Scientist: The target is the alginate O-acetyl transferase AlgF from Rhodobacterales.

Target sequence: MNLHATHIAAAAILTTVSPADANDEALYGAAVPEDAVFVRFLAEDPAKDLTAFGWTFETEPEQVAYSVVSASLLPEAPASRFSTVVVTTEGEGIVIPEPDRTSASKVHLLLLNATVNAVSLVADGGAIEVIRPTRFGAANIRAVNPIKAEFSVVQVPSQTVLGTFDVSMSRGEDLSFIVTNDGVELVPTSYGAVITD

Starting binder: GNAEFAREAVERLKELNEMLKRAGGDREALREIRERMRSLIRDIKARVEIVRKTDDEQAKKNISAMVLVLIFLVKRLDRLEREARQ

Here is the predicted structure of the unmutated complex.
Amino acid sequence: MNLHATHIAAAAILTTVSPADANDEALYGAAVPEDAVFVRFLAEDPAKDLTAFGWTFETEPEQVAYSVVSASLLPEAPASRFSTVVVTTEGEGIVIPEPDRTSASKVHLLLLNATVNAVSLVADGGAIEVIRPTRFGAANIRAVNPIKAEFSVVQVPSQTVLGTFDVSMSRGEDLSFIVTNDGVELVPTSYGAVITD
Amino acid sequence: GNAEFAREAVERLKELNEMLKRAGGDREALREIRERMRSLIRDIKARVEIVRKTDDEQAKKNISAMVLVLIFLVKRLDRLEREARQ
Repeated sequence: MNLHATHIAAAAILTTVSPADANDEALYGAAVPEDAVFVRFLAEDPAKDLTAFGWTFETEPEQVAYSVVSASLLPEAPASRFSTVVVTTEGEGIVIPEPDRTSASKVHLLLLNATVNAVSLVADGGAIEVIRPTRFGAANIRAVNPIKAEFSVVQVPSQTVLGTFDVSMSRGEDLSFIVTNDGVELVPTSYGAVITD
Repeated sequence: GNAEFAREAVERLKELNEMLKRAGGDREALREIRERMRSLIRDIKARVEIVRKTDDEQAKKNISAMVLVLIFLVKRLDRLEREARQ
């Protein structure tokens, strides 16, 4: 009954990005192929396991890391190199393609929205708009210098604060503010499985 | 064709999941799982070449679902392999 990609929303979840070198295992230090795509999964309700093909997979904490997947495994050419799939409490995937990262020397802040209301990223008690309003299913990015700052995710137009985070950032780090119906998750960039051969 | 491949691949994924549950730190079992997983990856890549040349939208969705499941299984295998090397 659950063999359709729409149940797990797998049909469009794999998109393209250009990564920094993700060669984490020295002994198996396979280089990231030029055609690699990066996909991560975030459960909207972390207490629930993922369901695919009619069976339930145990959710694991490290599952928020990007998996490195050869584009030759994709049924269509990917639209972006990085994506996040938010898995809803009903097992559907909201695929959020992510913008390209443009600077090796800056921090990239990302705002990803899996909720029906637009959201924005603000600083300085709301006085500074860091990332413009971001609609359902979309992501926006801002490159900033490494700093220590307080950021808030707010709902637009109400300005309701959905989450506030004290962040200390180092050069070359990327941080994602991922907004779901369960709240806002602050997710650093990490890499896990390499699926190339 | 494409539907038969998908049914067979799903059964292979289910078998890999069960093997992972039983493996624990057994290095030989983990090696066998890795080898079977690599074989399945090769078969999926070969099927993608066929599917990309078609308008079979269900086959494309099935491939994407297989890759999703494969990602979760590979992550679990990677963890078990790391723990077994300690």

Colleague: Every structure and outcome here comes from prediction, and none from a binding measurement.

Scientist: Is predicted binding diminished by A to P at position 65 of the binder?

Colleague: Yes, greatly. A65, in the binder's third helix, rests against target F53. Proline nearly loses that contact, and the binder shifts. Proline lacks a backbone NH and probably distorts the helix. The starting design remains the baseline.

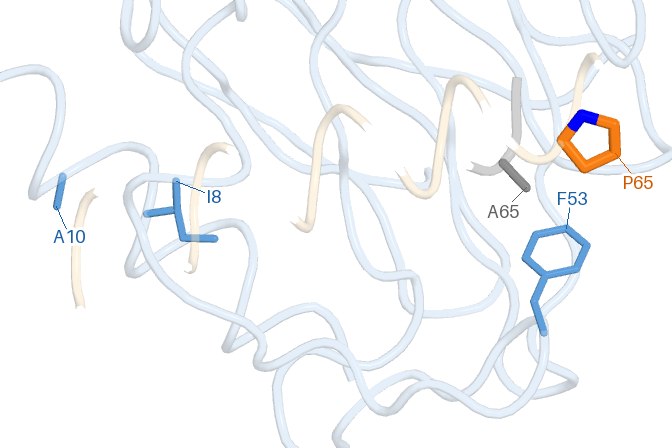
A to P at binder position 65 near target I8, A10 and F53, with the old side chain gray, the new one orange and target residues blue. Here and below, any dashes link polar atoms that lie close in one sampled model; the text follows the consensus of the predictions, so the two can differ.

Scientist: Is V to G at position 10 predicted to be favourable or unfavourable?

Colleague: Neither; it looks neutral. V10, in the first helix, also leans on target F53, which glycine hardly reaches. That contact seems dispensable, but the baseline stays.

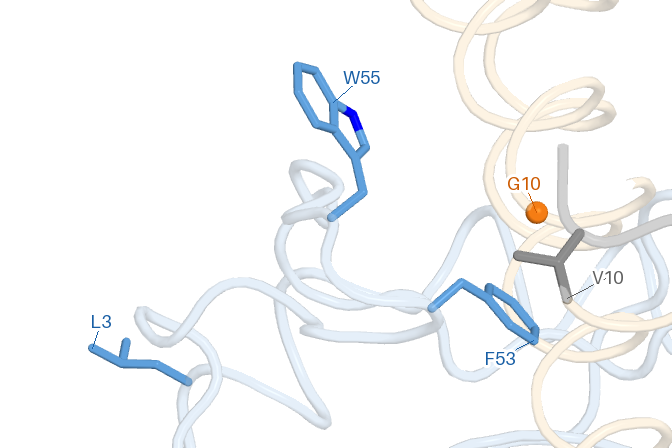
V to G at position 10, near target F53 and W55.

Scientist: With K to R at both positions 60 and 61, is the candidate a weaker or stronger partner?

Colleague: Apparently neither, in the model. Position 60 trades a salt bridge with target E76 for a hydrogen bond to the backbone of target P75, while position 61 moves from target T6 to H7. Both keep their positive charge. Neither mutation is retained.

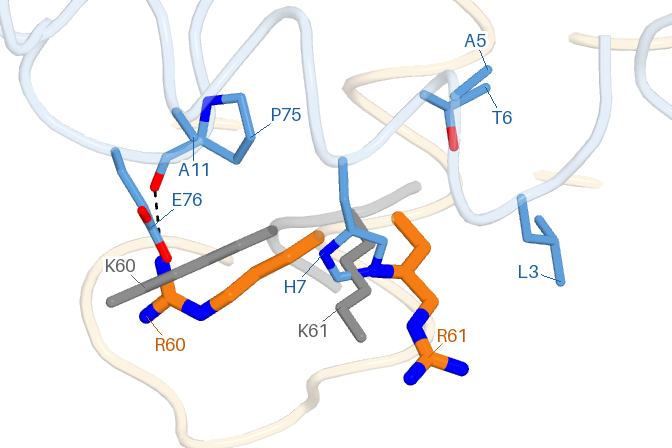
K to R at positions 60 and 61, near target T6, H7, P75 and E76.

Scientist: Is predicted binding preserved, improved or reduced following K to R at position 60 with S to V at position 64?

Colleague: Preserved. Valine settles against target P75, which serine only grazed, while arginine keeps P75 but loses target E76. Gains and losses may cancel, and the baseline stands.

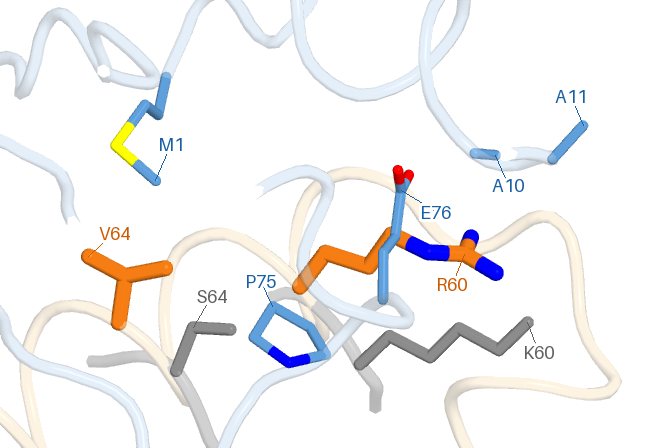
K to R at position 60 and S to V at position 64, near target A10, P75 and E76.

Scientist: Do N to Q at position 17 and K to A at position 45 diminish predicted binding?

Colleague: No, they enhance it. N17 lay against target W55; the longer glutamine reaches F57 and hydrogen bonds to the target backbone at T56 and E58. In the second helix, alanine gives up lysine's contacts with target S72, L73 and T196, and touches D197. Either mutation could be responsible, and both enter the baseline.

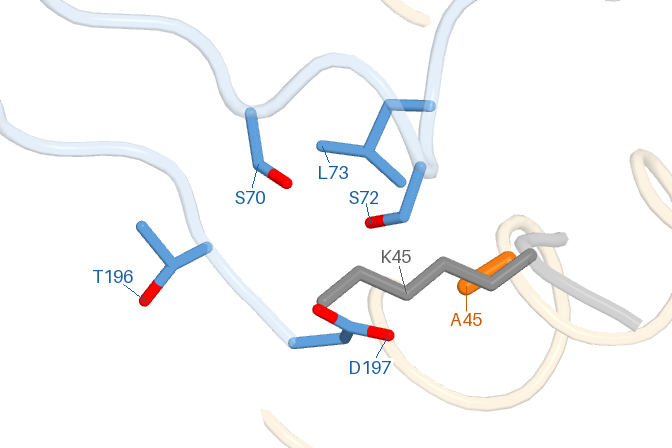
K to A at position 45, near target S72, L73, T196 and D197.

Scientist: How does the model judge V to Y at position 74 with K to Q at position 75?

Colleague: Favourable. Tyrosine covers target A193 and I195, as valine did, but offers more surface. Glutamine keeps lysine's hydrogen bond to the backbone of target A65, adds one to S67, and lies against Q63 instead of E60. The credit can't be divided, and both are carried forward.

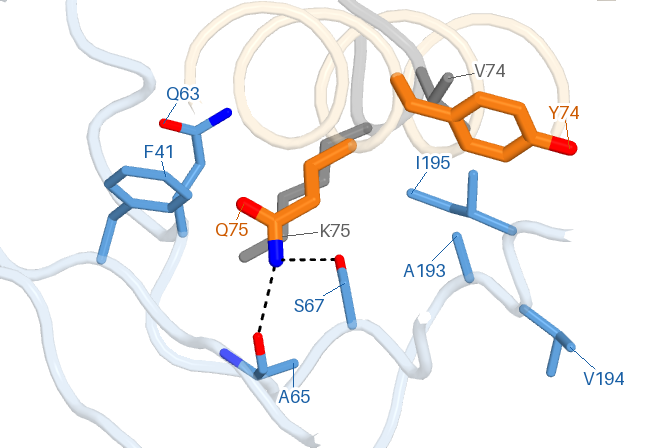
V to Y at position 74 and K to Q at position 75, near target Q63, A65, S67, A193 and I195.

Scientist: Do I to K at position 44 and M to Q at position 66 make a weaker or stronger partner?

Colleague: Much weaker, the prediction suggests. I44 touched target L73, and M66 touched target F53. Neither replacement holds a steady contact, and the binder shifts. Polar side chains probably suit these greasy patches poorly, so the pair is dropped.

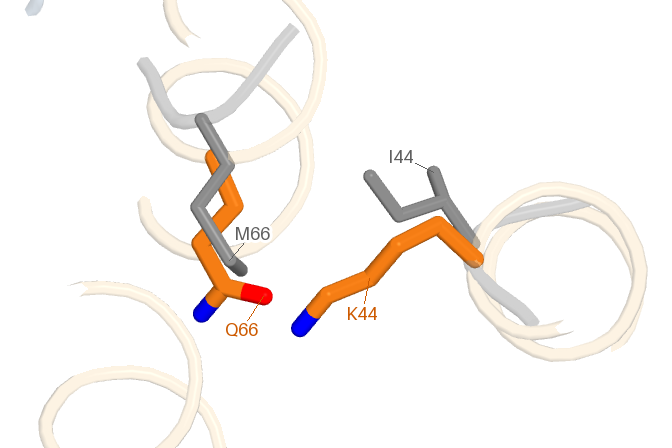
I to K at position 44 and M to Q at position 66, with the old binder laid onto the new pose.

Scientist: What happens to predicted binding following L to Y at position 13 and I to V at position 71?

Colleague: It is sharply reduced. Tyrosine keeps leucine's contact with target F57. I71 nestled among target V39, F41, V69 and I195, but valine reaches only F41 and I195, and the binder moves. An underfilled pocket is plausible, though the bulkier tyrosine could also be responsible. The baseline holds.

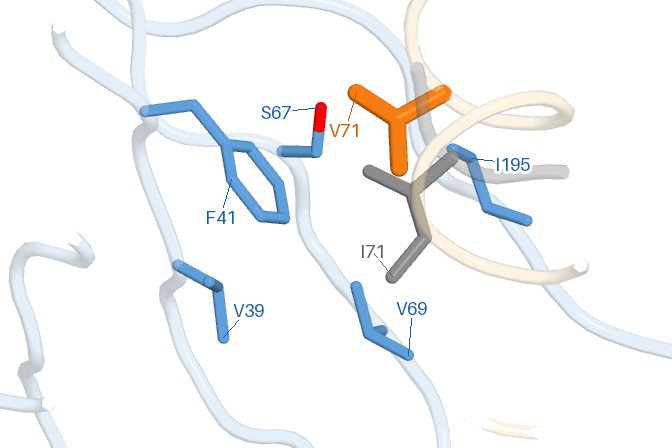
I to V at position 71, near target V39, F41, V69 and I195.

Scientist: Is predicted binding diminished by Y to N at position 74?

Colleague: Yes, severely; the model can no longer place the binder reliably. Valine and tyrosine both covered target A193 and I195, so this site seems to need nonpolar surface that asparagine lacks. Tyrosine stays.

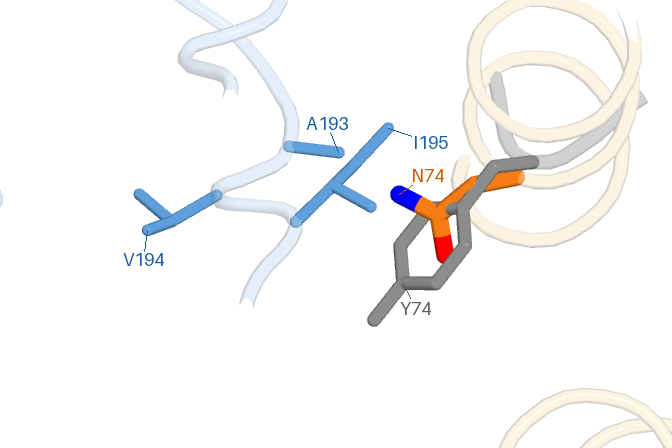
Y to N at position 74, laid onto the earlier pose near target A193 and I195.

Scientist: Is V to Y at position 67 expected to be favourable or unfavourable?

Colleague: Strongly unfavourable, with no dependable binding arrangement. V67 fits against target L73, where there may be too little room for an aromatic ring. Valine stays.

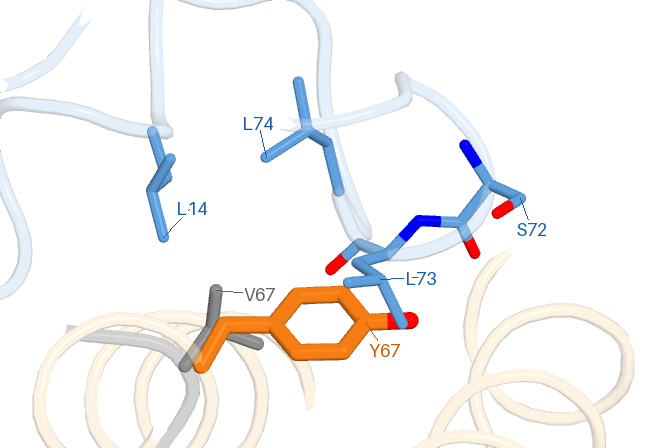
V to Y at position 67, laid onto the earlier pose near target S72, L73 and L74.

Scientist: Is the candidate with Q to N at position 17 and L to A at position 68 weaker or stronger?

Colleague: Far weaker by prediction, and its placement is uncertain. Q17 contacted target F57, and L68 contacted target F41. The starting design tolerated N17, which casts suspicion on losing leucine's hydrophobic bulk, though that change isn't isolated. Both are discarded.

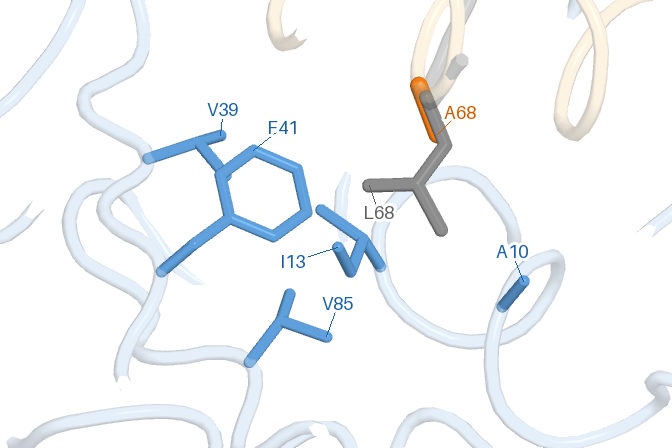
L to A at position 68, laid onto the earlier pose near target V39, F41 and V85.

Scientist: Is predicted binding preserved following A to G at position 45 and L to Y at position 68?

Colleague: No, it is greatly reduced, with no trustworthy pose. Glycine removes the methyl group that touched target D197 and may loosen the helix. Tyrosine may crowd the space beside target F41. Either could explain it, and the baseline is unchanged.

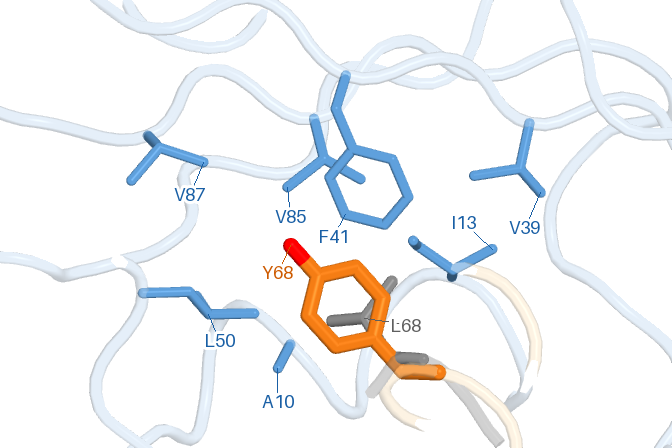
L to Y at position 68, laid onto the earlier pose near target V39, F41 and L50.

Scientist: Does D to N at position 78 diminish predicted binding?

Colleague: No, it is undiminished. The contact with target A193 fades, and binder R82 gains a salt bridge with target E62. The charge at 78 seems unimportant, and the mutation isn't adopted.

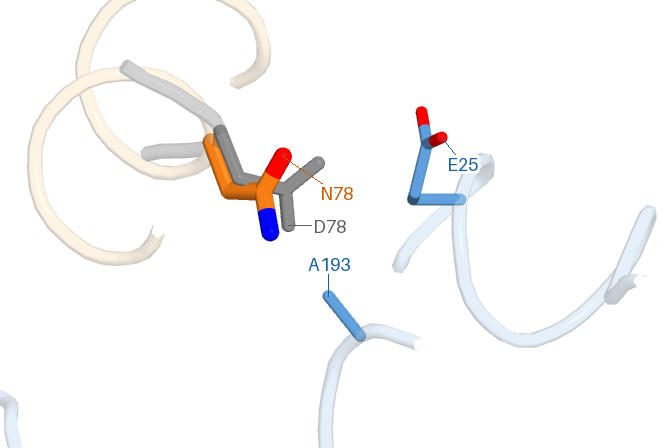
D to N at position 78, near target E25 and A193.

Scientist: Is F to L at position 72 favourable or unfavourable in the model?

Colleague: Favourable. Phenylalanine touched target F41, L50, F57, E58, T59 and Q63. Leucine keeps only F41, L50 and T59, while binder R76 gains a hydrogen bond to the backbone of T59. The smaller side chain may let the helix seat more comfortably, so fit could matter more than reach. L72 joins the baseline.

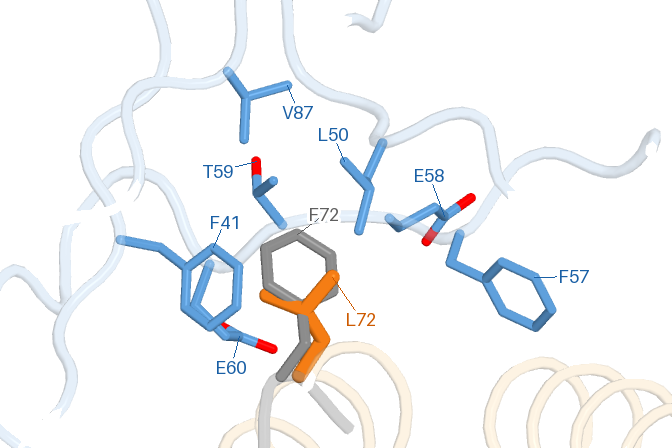
F to L at position 72, near target F41, L50, F57 and T59.

Scientist: Do I to V at position 41 and V to L at position 48 give a weaker or stronger partner?

Colleague: Weaker, the model indicates. Position 41 keeps target L73 and D197 but loses I195. Position 48 adds target P75 to L73 and L74, yet binder I44 and A45 lose their contacts with L73 and S72. The second helix may sit less evenly. Neither mutation is kept.

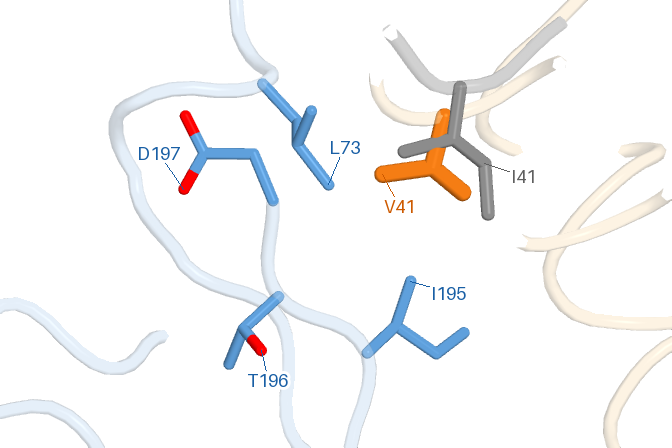
I to V at position 41, near target L73, I195 and D197.

Scientist: Is predicted binding preserved, improved or reduced following K to E at position 60?

Colleague: Drastically reduced, leaving no convincing pose. Lysine lay against target P75 and E76, and binder E57 is already near that glutamate. Another negative charge probably repels it, consistent with arginine being tolerated here. Lysine stays.

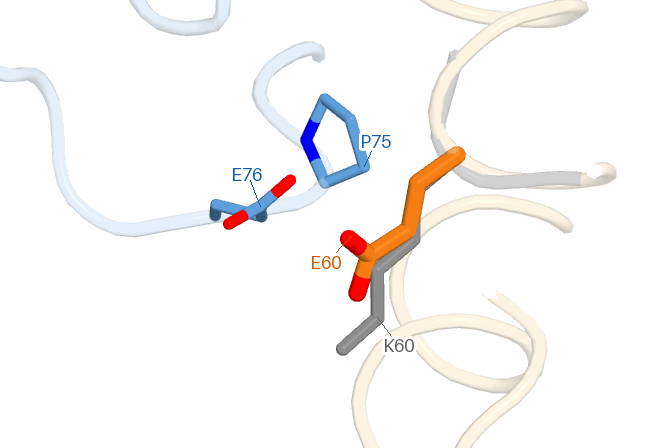
K to E at position 60, laid onto the earlier pose near target P75 and E76.

Scientist: Is predicted binding diminished by I to H at position 41 with I to F at position 63?

Colleague: No, it is about the same. Histidine keeps target L73, I195 and D197 and adds T196, while phenylalanine takes over isoleucine's contact with target P75. Some neighbouring contacts lapse, but both sites seem to accept rings. The baseline remains.

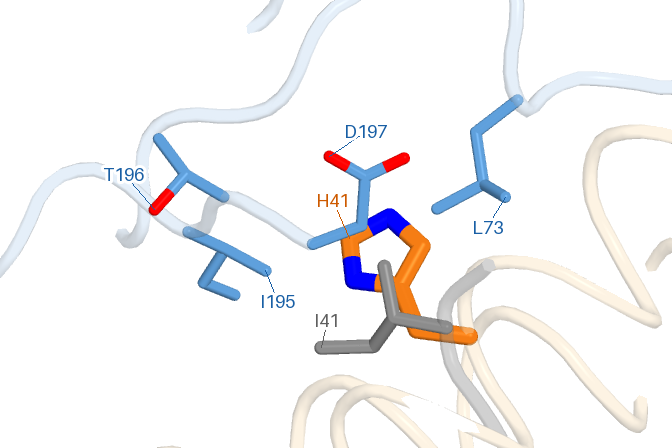
I to H at position 41, near target L73, I195, T196 and D197.

Scientist: What is the prediction for S to E at position 64 with V to E at position 67?

Colleague: Very unfavourable; the binder finds no reliable position. S64 only brushed target A10 and P75, while V67 rested on target L73. Burying charges in those nonpolar surroundings is probably costly, though the two effects can't be separated. Both are dropped.

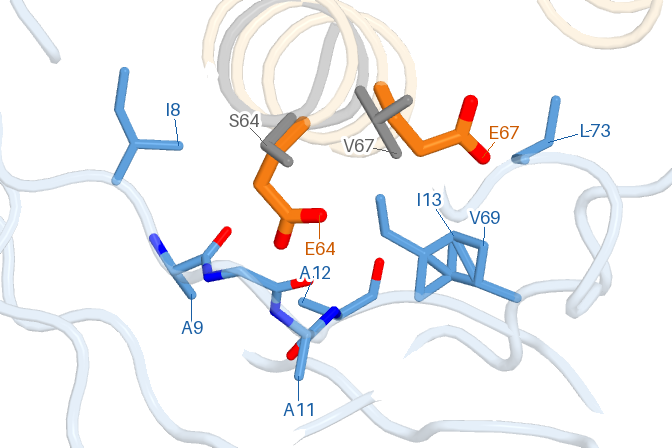
S to E at position 64 and V to E at position 67, laid onto the earlier pose near target A10, V69 and L73.

Scientist: Which design comes out best?

Colleague: The one combining N to Q at position 17, K to A at 45, F to L at 72, V to Y at 74 and K to Q at 75. It has a confidently modelled interface and is predicted to bind far better than the start.

Final binder: GNAEFAREAVERLKELQEMLKRAGGDREALREIRERMRSLIRDIAARVEIVRKTDDEQAKKNISAMVLVLILLYQRLDRLEREARQ

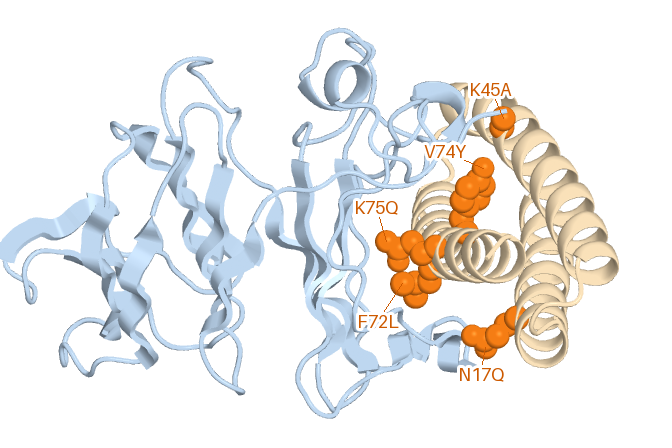
The whole final complex, with the target pale blue, the binder pale orange and side chains that differ from the start as orange spheres.

Scientist: What does this target want from a binder?

Colleague: The predictions favour a hydrophobic, closely fitted third helix. That means compact V67 against target L73, leucines at 68 and 72 against target F41, and I71 among target V39, F41, V69 and I195. Position 74 needs nonpolar surface over target A193 and I195. Binder I44 and M66 add greasy contacts with target L73 and F53, though the evidence for 44, 66, 68 and 71 comes from paired mutations.

Around that core, the favoured design has Q17 hydrogen bonding to the target backbone, a positive residue at 60 near target E76, and binder K21, R76 and R79 pairing with target E58 and E60. The predictions argue against proline at 65, glutamate at 60, tyrosine at 67 and asparagine at 74, and more tentatively against charged or polar replacements elsewhere in the hydrophobic core.